Swaps in a nanobody against a FAS1 domain protein

The starting design is a 114-residue nanobody (VHH), modelled against a FAS1 domain-containing protein from Betaproteobacteria. All structures and outcomes here are computer predictions, untested by experiment.

Target: MNTPDNDIVVNAANSPHFTTYSNALRAAGLESAYKGTGPFTVFAPTNDAFEKLPDGALNALLKDKAKLASVLNFHATRGAIYASEMRSHELPSLQGEALAITRSGTDLDTGFSVNGANGSKKEIEASNGIIHGIDTVMMPKG

Starting nanobody: QVQLVESGGGLVQAGGSLRLSCAASGSISGFLEMGWYRQAPGKQRELVAAIYPGGNIWYADSVKGRFTLSRDNAKNTVYLQMNSLKPEDTAVYYCNVLLGGEYWGQGTQVTVSS

Structure prediction before any mutation:
Amino acid sequence: MNTPDNDIVVNAANSPHFTTYSNALRAAGLESAYKGTGPFTVFAPTNDAFEKLPDGALNALLKDKAKLASVLNFHATRGAIYASEMRSHELPSLQGEALAITRSGTDLDTGFSVNGANGSKKEIEASNGIIHGIDTVMMPKG
Amino acid sequence: QVQLVESGGGLVQAGGSLRLSCAASGSISGFLEMGWYRQAPGKQRELVAAIYPGGNIWYADSVKGRFTLSRDNAKNTVYLQMNSLKPEDTAVYYCNVLLGGEYWGQGTQVTVSS
């Protein structure tokens, strides 16, 4: 299902855990951008992460392409960052606000969080980067 | 296709200033990131400053407060104002646009003498 021969967009669409993220990329018009050569790292919220949003919040985002694109770009950075090589540091997101990665030895093999969102075991390698599942939707301030 | 042309590099004494320019030929509508990277001899290329579609600007910690990125949409040009230059800023500076793929300029040398 998920293979290094497929890009981030295809792998997200084929995953049962990232169907909301995949639909959001399409609604924002970002599929062609994330099919580019990369490499990209995306911290993709799982479907469960999207369900934590207040009622109606996701639908409101889906109707506001500019804001949706900003939120989705906040979940991405340049480079392929594997969980096993992840260290605590800050990175610019593709939205411009920082992603603060914290390495931890908590309940997951990856042991990381980004801006307070905890990483999951849902790491998917792609031809143009890597997908890391996270348990919360991150919202940029700007 | 997009072509990027940098200018404004040169030799300057520590404490001095330079202004780099990057003019884009072709449409950069829909870019994800536009800005400046630098590469010193024997080191990896690093991001110095970038602007994003919503207008947010990111700076590397080593240049915060000294460098200012700005954009002239009418001229399709991005500028890097570099003040209080240090010898550690010596590098080839490259303009970069992320637009599906990556586009790079040829680079402009900045040399800061002590």

Residues are numbered sequentially along each chain, without an antibody numbering scheme. Five nanobody residues surround R78, on a target strand: E33 and E102 form salt bridges, Y37 and N96 make hydrogen bonds, and L98 packs against it. Binder residues Y52, N56 and W58 of CDR2 cover the target stretch from P92 to G96, while L32 of CDR1 rests on the target's helical A33. Each round tests one swap on the reference, the best design so far.

Round 1. Problem: Binder G54, in CDR2, has no steady target contact. What does G54N do? Solution: The modelled interaction gets much weaker. N54 packs on target G96, while binder E102 stops packing on target R78. The loop may depend on glycine's backbone freedom.

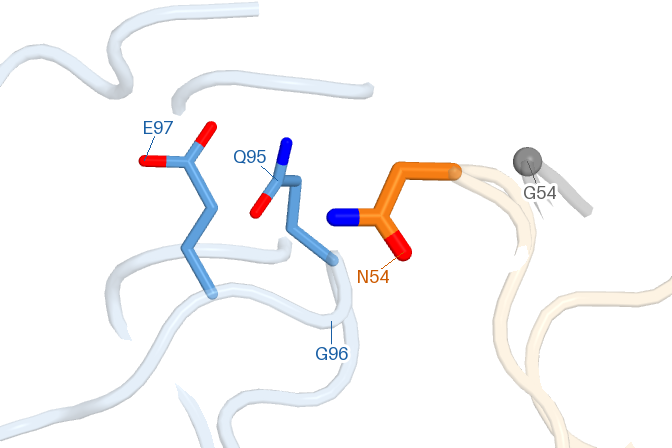
G54N near target Q95, G96 and E97, with the old binder laid onto the new pose; close-ups show the old side chain gray, the new one orange and target residues blue. Throughout, dashed lines are the polar contacts of just the one model drawn; some don't hold up in repeat predictions, and the text doesn't count them.

Round 2. Problem: Binder L32 packs on target A33. How does L32I fare? Solution: The predicted interaction is far weaker. I32 lies on target L94 instead, binder L98 moves from target R78 to F40 and L94, binder E102 stops packing on R78, and binder N56 loses its hydrogen bond. Branching next to the backbone probably disturbs the fit.

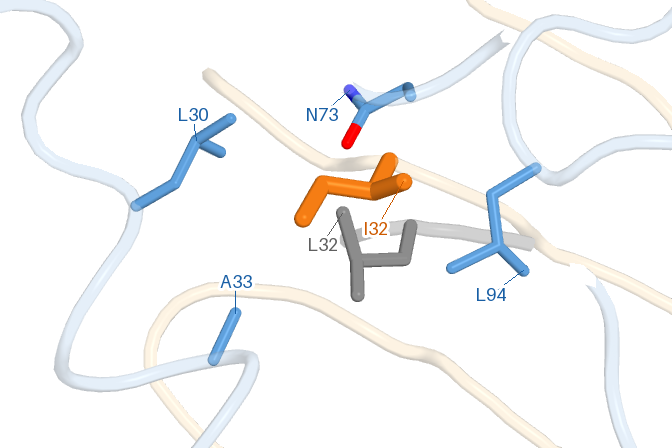
L32I with target L30, A33, N73 and L94.

Round 3. Problem: Binder Y52 packs along target L94, Q95 and G96. What follows from Y52P? Solution: The modelled interaction weakens. P52 only grazes target S93 and L94, and the nanobody shifts, gaining some contacts but losing those of its L32 with A33, N56 with Q95 and N96 with R78. Proline seems too small to cover this loop.

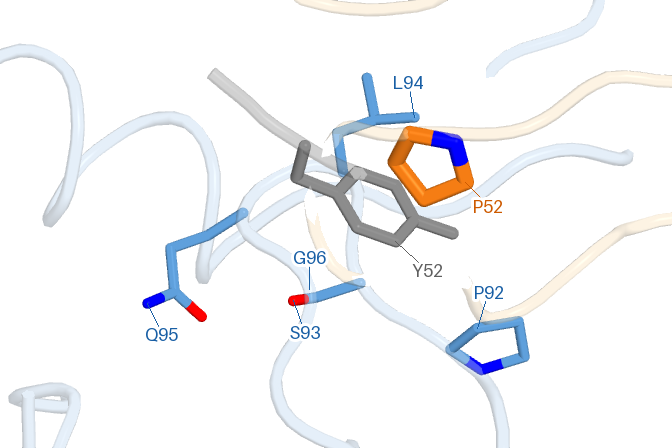
Y52P with target P92 through G96.

Round 4. Problem: Binder L98, in CDR3, packs on target R78. What happens with L98T? Solution: A much weaker interaction is predicted. No pose is reliable enough to read contacts from, but short, polar threonine plausibly offers too little hydrophobic surface.

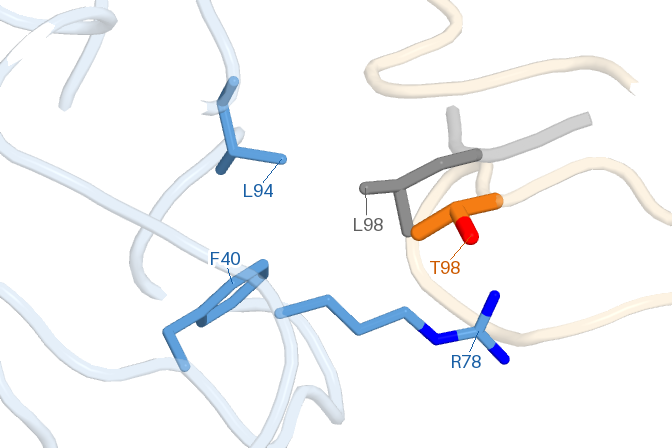
L98T with target F40, R78 and L94.

Round 5. Problem: Y52F removes the hydroxyl from the binder ring lying on target L94, Q95 and G96. What is the result? Solution: The modelled interaction weakens greatly, and the nanobody's placement becomes uncertain. The hydroxyl may matter, though the known contacts do not show why.

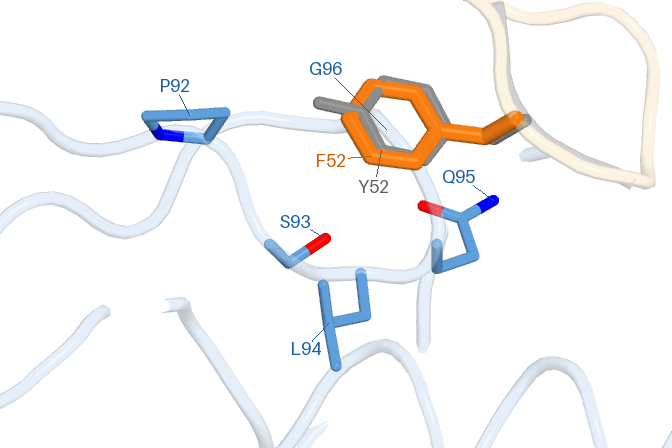
Y52F with target P92 through G96.

Round 6. Problem: Binder N56 hydrogen-bonds to the backbone of target Q95. How does N56R compare? Solution: The predicted interaction gets weaker. R56 packs on target G96 and E97 and forms a salt bridge with E97, but the Q95 bond goes, as does binder E102's packing on R78. The new charge pair apparently cannot replace that short hydrogen bond.

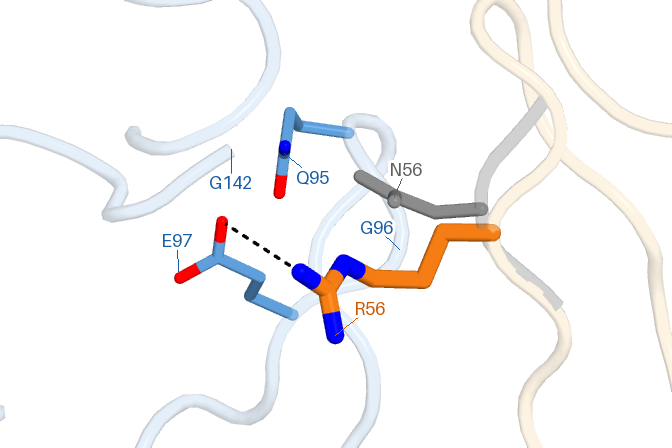
N56R with target Q95, G96, E97 and G142.

Round 7. Problem: N56F puts a ring where the binder's amide bonds to target Q95. What changes? Solution: In the model, the interaction becomes much weaker. F56 packs on target G96 and E97 but cannot hydrogen-bond through its side chain. Both replacements suggest that the bond is worth more than added bulk.

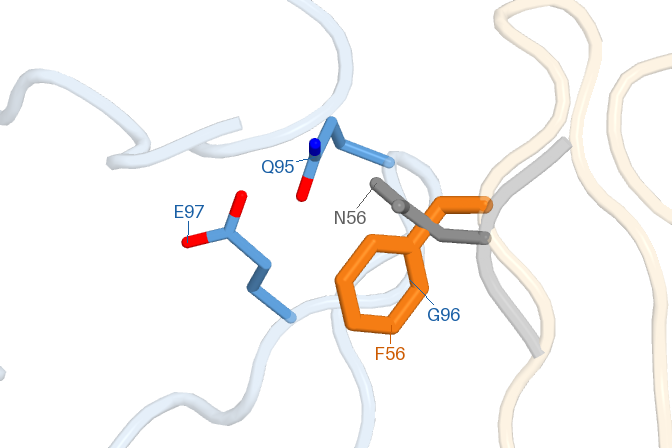
N56F with target Q95, G96 and E97.

Round 8. Problem: Binder E102, in CDR3, packs on target R78 and forms a salt bridge with it. What does E102D do? Solution: The modelled interaction gets stronger, and this design becomes the reference. D102 keeps the salt bridge without the packing. The shorter acid may hold its charge in place with less flexibility to give up.

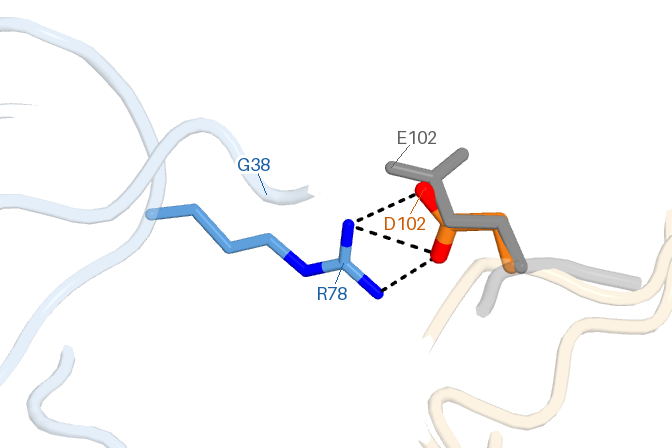
E102D with target G38 and R78.

Round 9. Problem: In the new reference, binder L32 touches target A33 and F40. How does L32V fare? Solution: The predicted interaction weakens sharply. V32 sits on target L94, and binder L98 picks up F40. The binder loses E33's packing on R78, N56's bond to Q95 and G100's backbone bond to T37. Like isoleucine, valine branches early and seems to unsettle its neighbours.

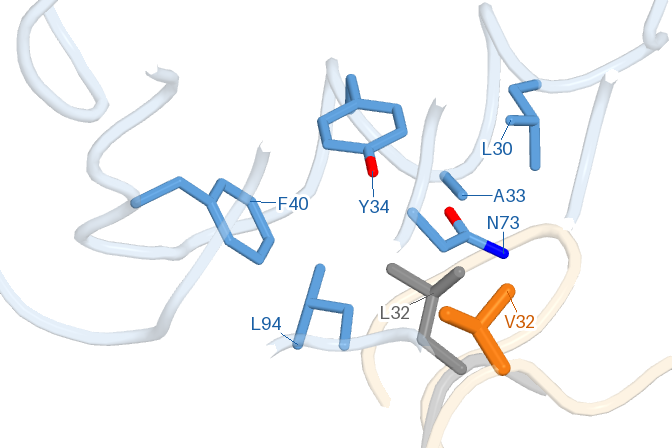
L32V with target L30, A33, Y34, F40, N73 and L94.

Round 10. Problem: Binder G54 still lacks a steady target contact. What does G54N do alongside D102? Solution: The modelled interaction is weaker. N54 merely brushes target S70 and Q95, probably too little to repay the loss of glycine's flexibility.

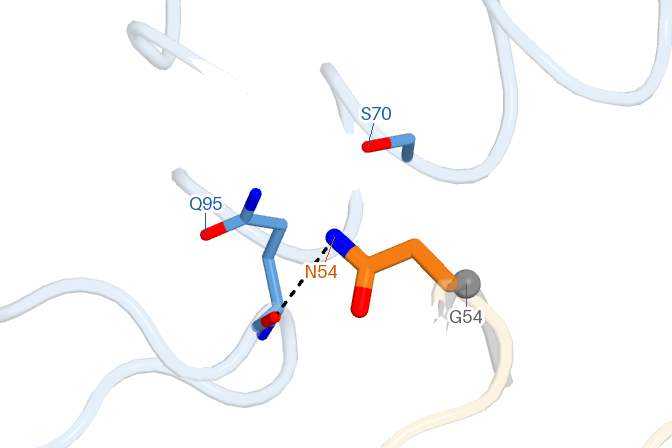
G54N with target S70 and Q95.

Round 11. Problem: Binder G100, in CDR3, makes a backbone-to-backbone hydrogen bond with target T37. What comes of G100D? Solution: The predicted interaction is about unchanged, so the reference stays. D100 keeps the same bond, and its acid finds no partner, which may explain the tie.

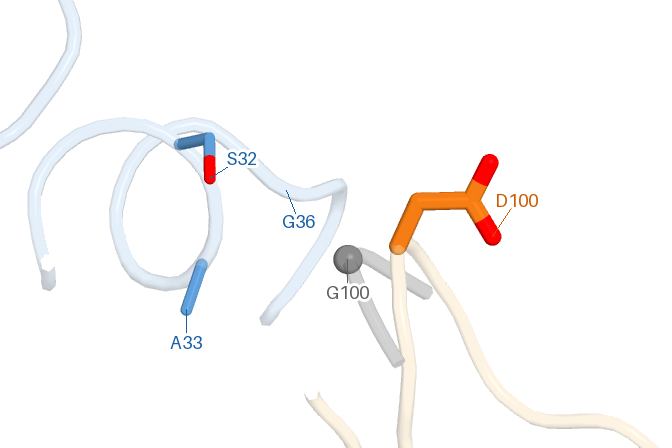
G100D with target S32, A33 and G36.

Round 12. Problem: With D102 in place, L32I replaces the binder leucine on target A33 and F40. What happens? Solution: The modelled interaction gets much weaker. I32 packs on target N73 and L94. Binder L98 leaves R78 for target A33 and F40, binder N56 switches its bond from Q95 to G96, and binder E33 stops packing on R78. Leucine's shape seems to matter, beyond being hydrophobic.

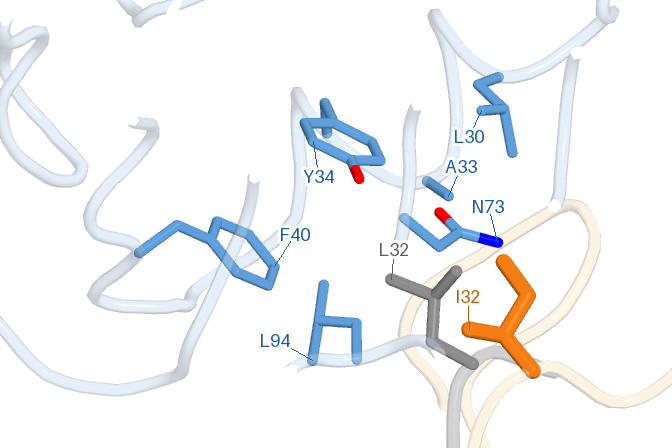
L32I with target L30, A33, Y34, F40, N73 and L94.

Round 13. Problem: Binder P53, in CDR2, lightly touches target L94. What is the effect of P53F? Solution: The interaction weakens in the model. F53 packs on target A69, but that may not make up for losing proline's hold on the loop's shape.

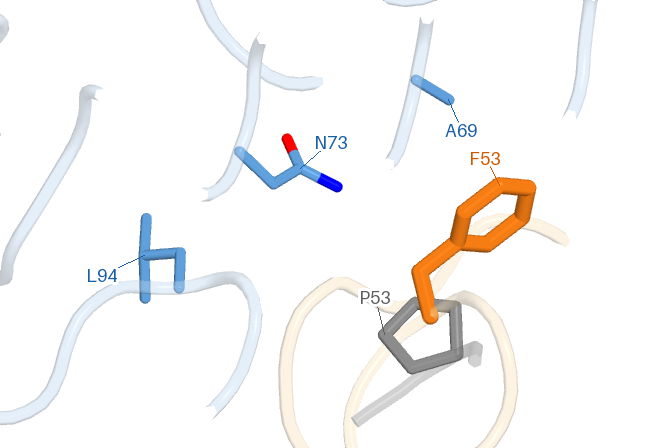
P53F with target A69, N73 and L94.

Round 14. Problem: Binder L98 packs on target R78. How does L98F compare? Solution: The modelled interaction strengthens, so F98 joins D102 in the reference. The ring keeps R78 and also reaches target G38, F40 and L94, while binder G100 gains a backbone bond to G38. It appears to fill a largely hydrophobic space that leucine only partly occupies.

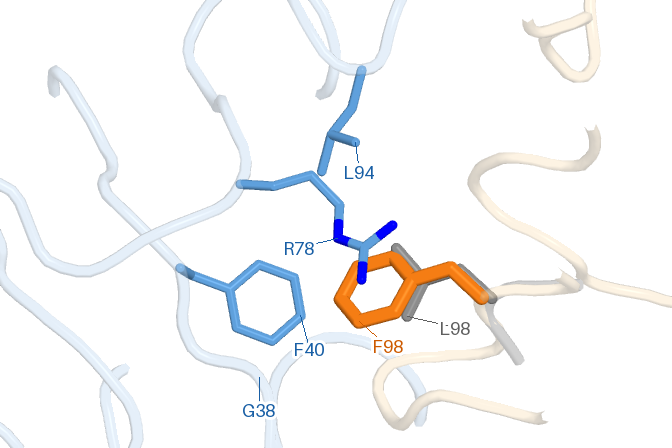
L98F with target G38, F40, R78 and L94.

Round 15. Problem: Binder G100 now bonds to the backbones of target T37 and G38. What does G100A do? Solution: A weaker interaction is predicted. A100 makes two hydrogen bonds with T37 but none with G38. A side chain may hinder the G38 bond, which was not yet present when aspartate was tolerated here.

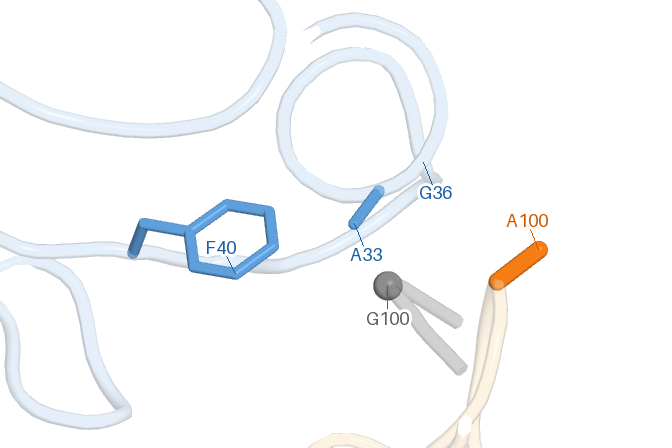
G100A with target A33, G36 and F40.

Round 16. Problem: Binder E33, in CDR1, packs on target R78 and pairs with its charge. How does E33M fare? Solution: The modelled interaction gets weaker. Neutral M33 hardly reaches R78, so the lost salt bridge is the likely cause.

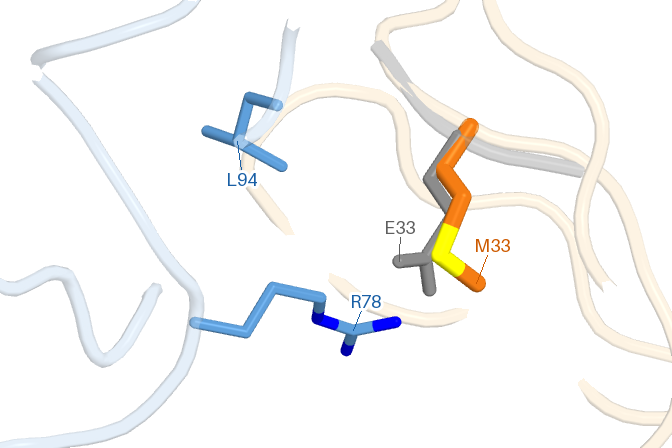
E33M with target R78 and L94.

Round 17. Problem: Binder Y52 lies on target L94, Q95 and G96. What follows from Y52K? Solution: The predicted interaction becomes far weaker. K52 packs on the same three residues, so contacts alone do not explain it. With proline and phenylalanine also losing, the site may need both ring and hydroxyl.

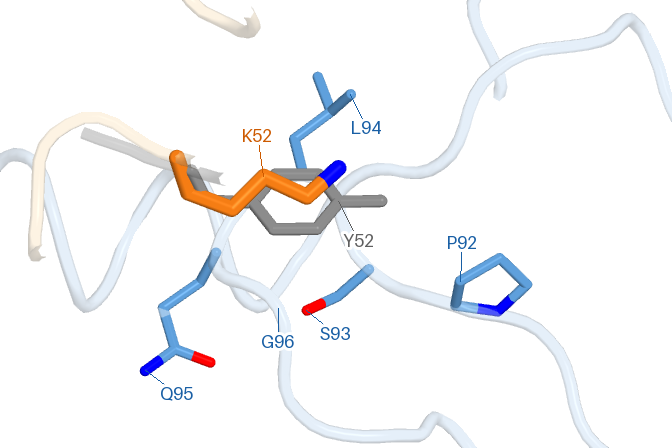
Y52K with target P92 through G96.

Round 18. Problem: Binder D102 forms a salt bridge with target R78. What is the result of D102R? Solution: The modelled interaction weakens greatly. R102 packs on R78, bringing two positive charges together, and binder N96 loses its hydrogen bond to R78. Repulsion in place of attraction probably accounts for the loss.

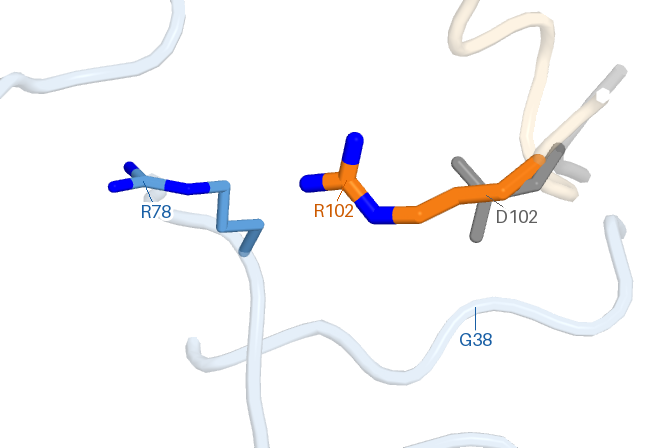
D102R with target G38 and R78.

The best design overall carries L98F/E102D. Its modelled interaction is much stronger than the starting design's, and its interface is predicted with confidence.

Final nanobody: QVQLVESGGGLVQAGGSLRLSCAASGSISGFLEMGWYRQAPGKQRELVAAIYPGGNIWYADSVKGRFTLSRDNAKNTVYLQMNSLKPEDTAVYYCNVFLGGDYWGQGTQVTVSS

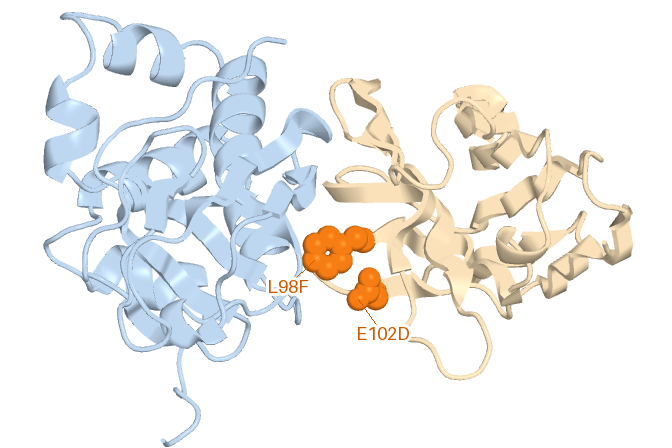
The whole final complex, with the target pale blue, the binder pale orange and the side chains that differ from the start as orange spheres.

The predictions favor a binder built around target R78. They prefer acids at binder positions 33 and 102, with aspartate ahead of glutamate at 102, while binder Y37 and N96, never varied, add hydrogen bonds. Phenylalanine at binder position 98 best covers target G38, F40, R78 and L94, and glycine at 100 bonds to the backbones of target T37 and G38.

Along target P92 to G96, the predictions favor tyrosine at binder position 52 and asparagine at 56, with the untested L47 and W58 resting on P92. Leucine at binder position 32 suits target A33 and F40. They disfavor isoleucine or valine at 32, threonine at 98, bulky residues at 56, and the tested replacements of binder P53 and G54. Near target R78, they argue against removing an acid or introducing a positive charge.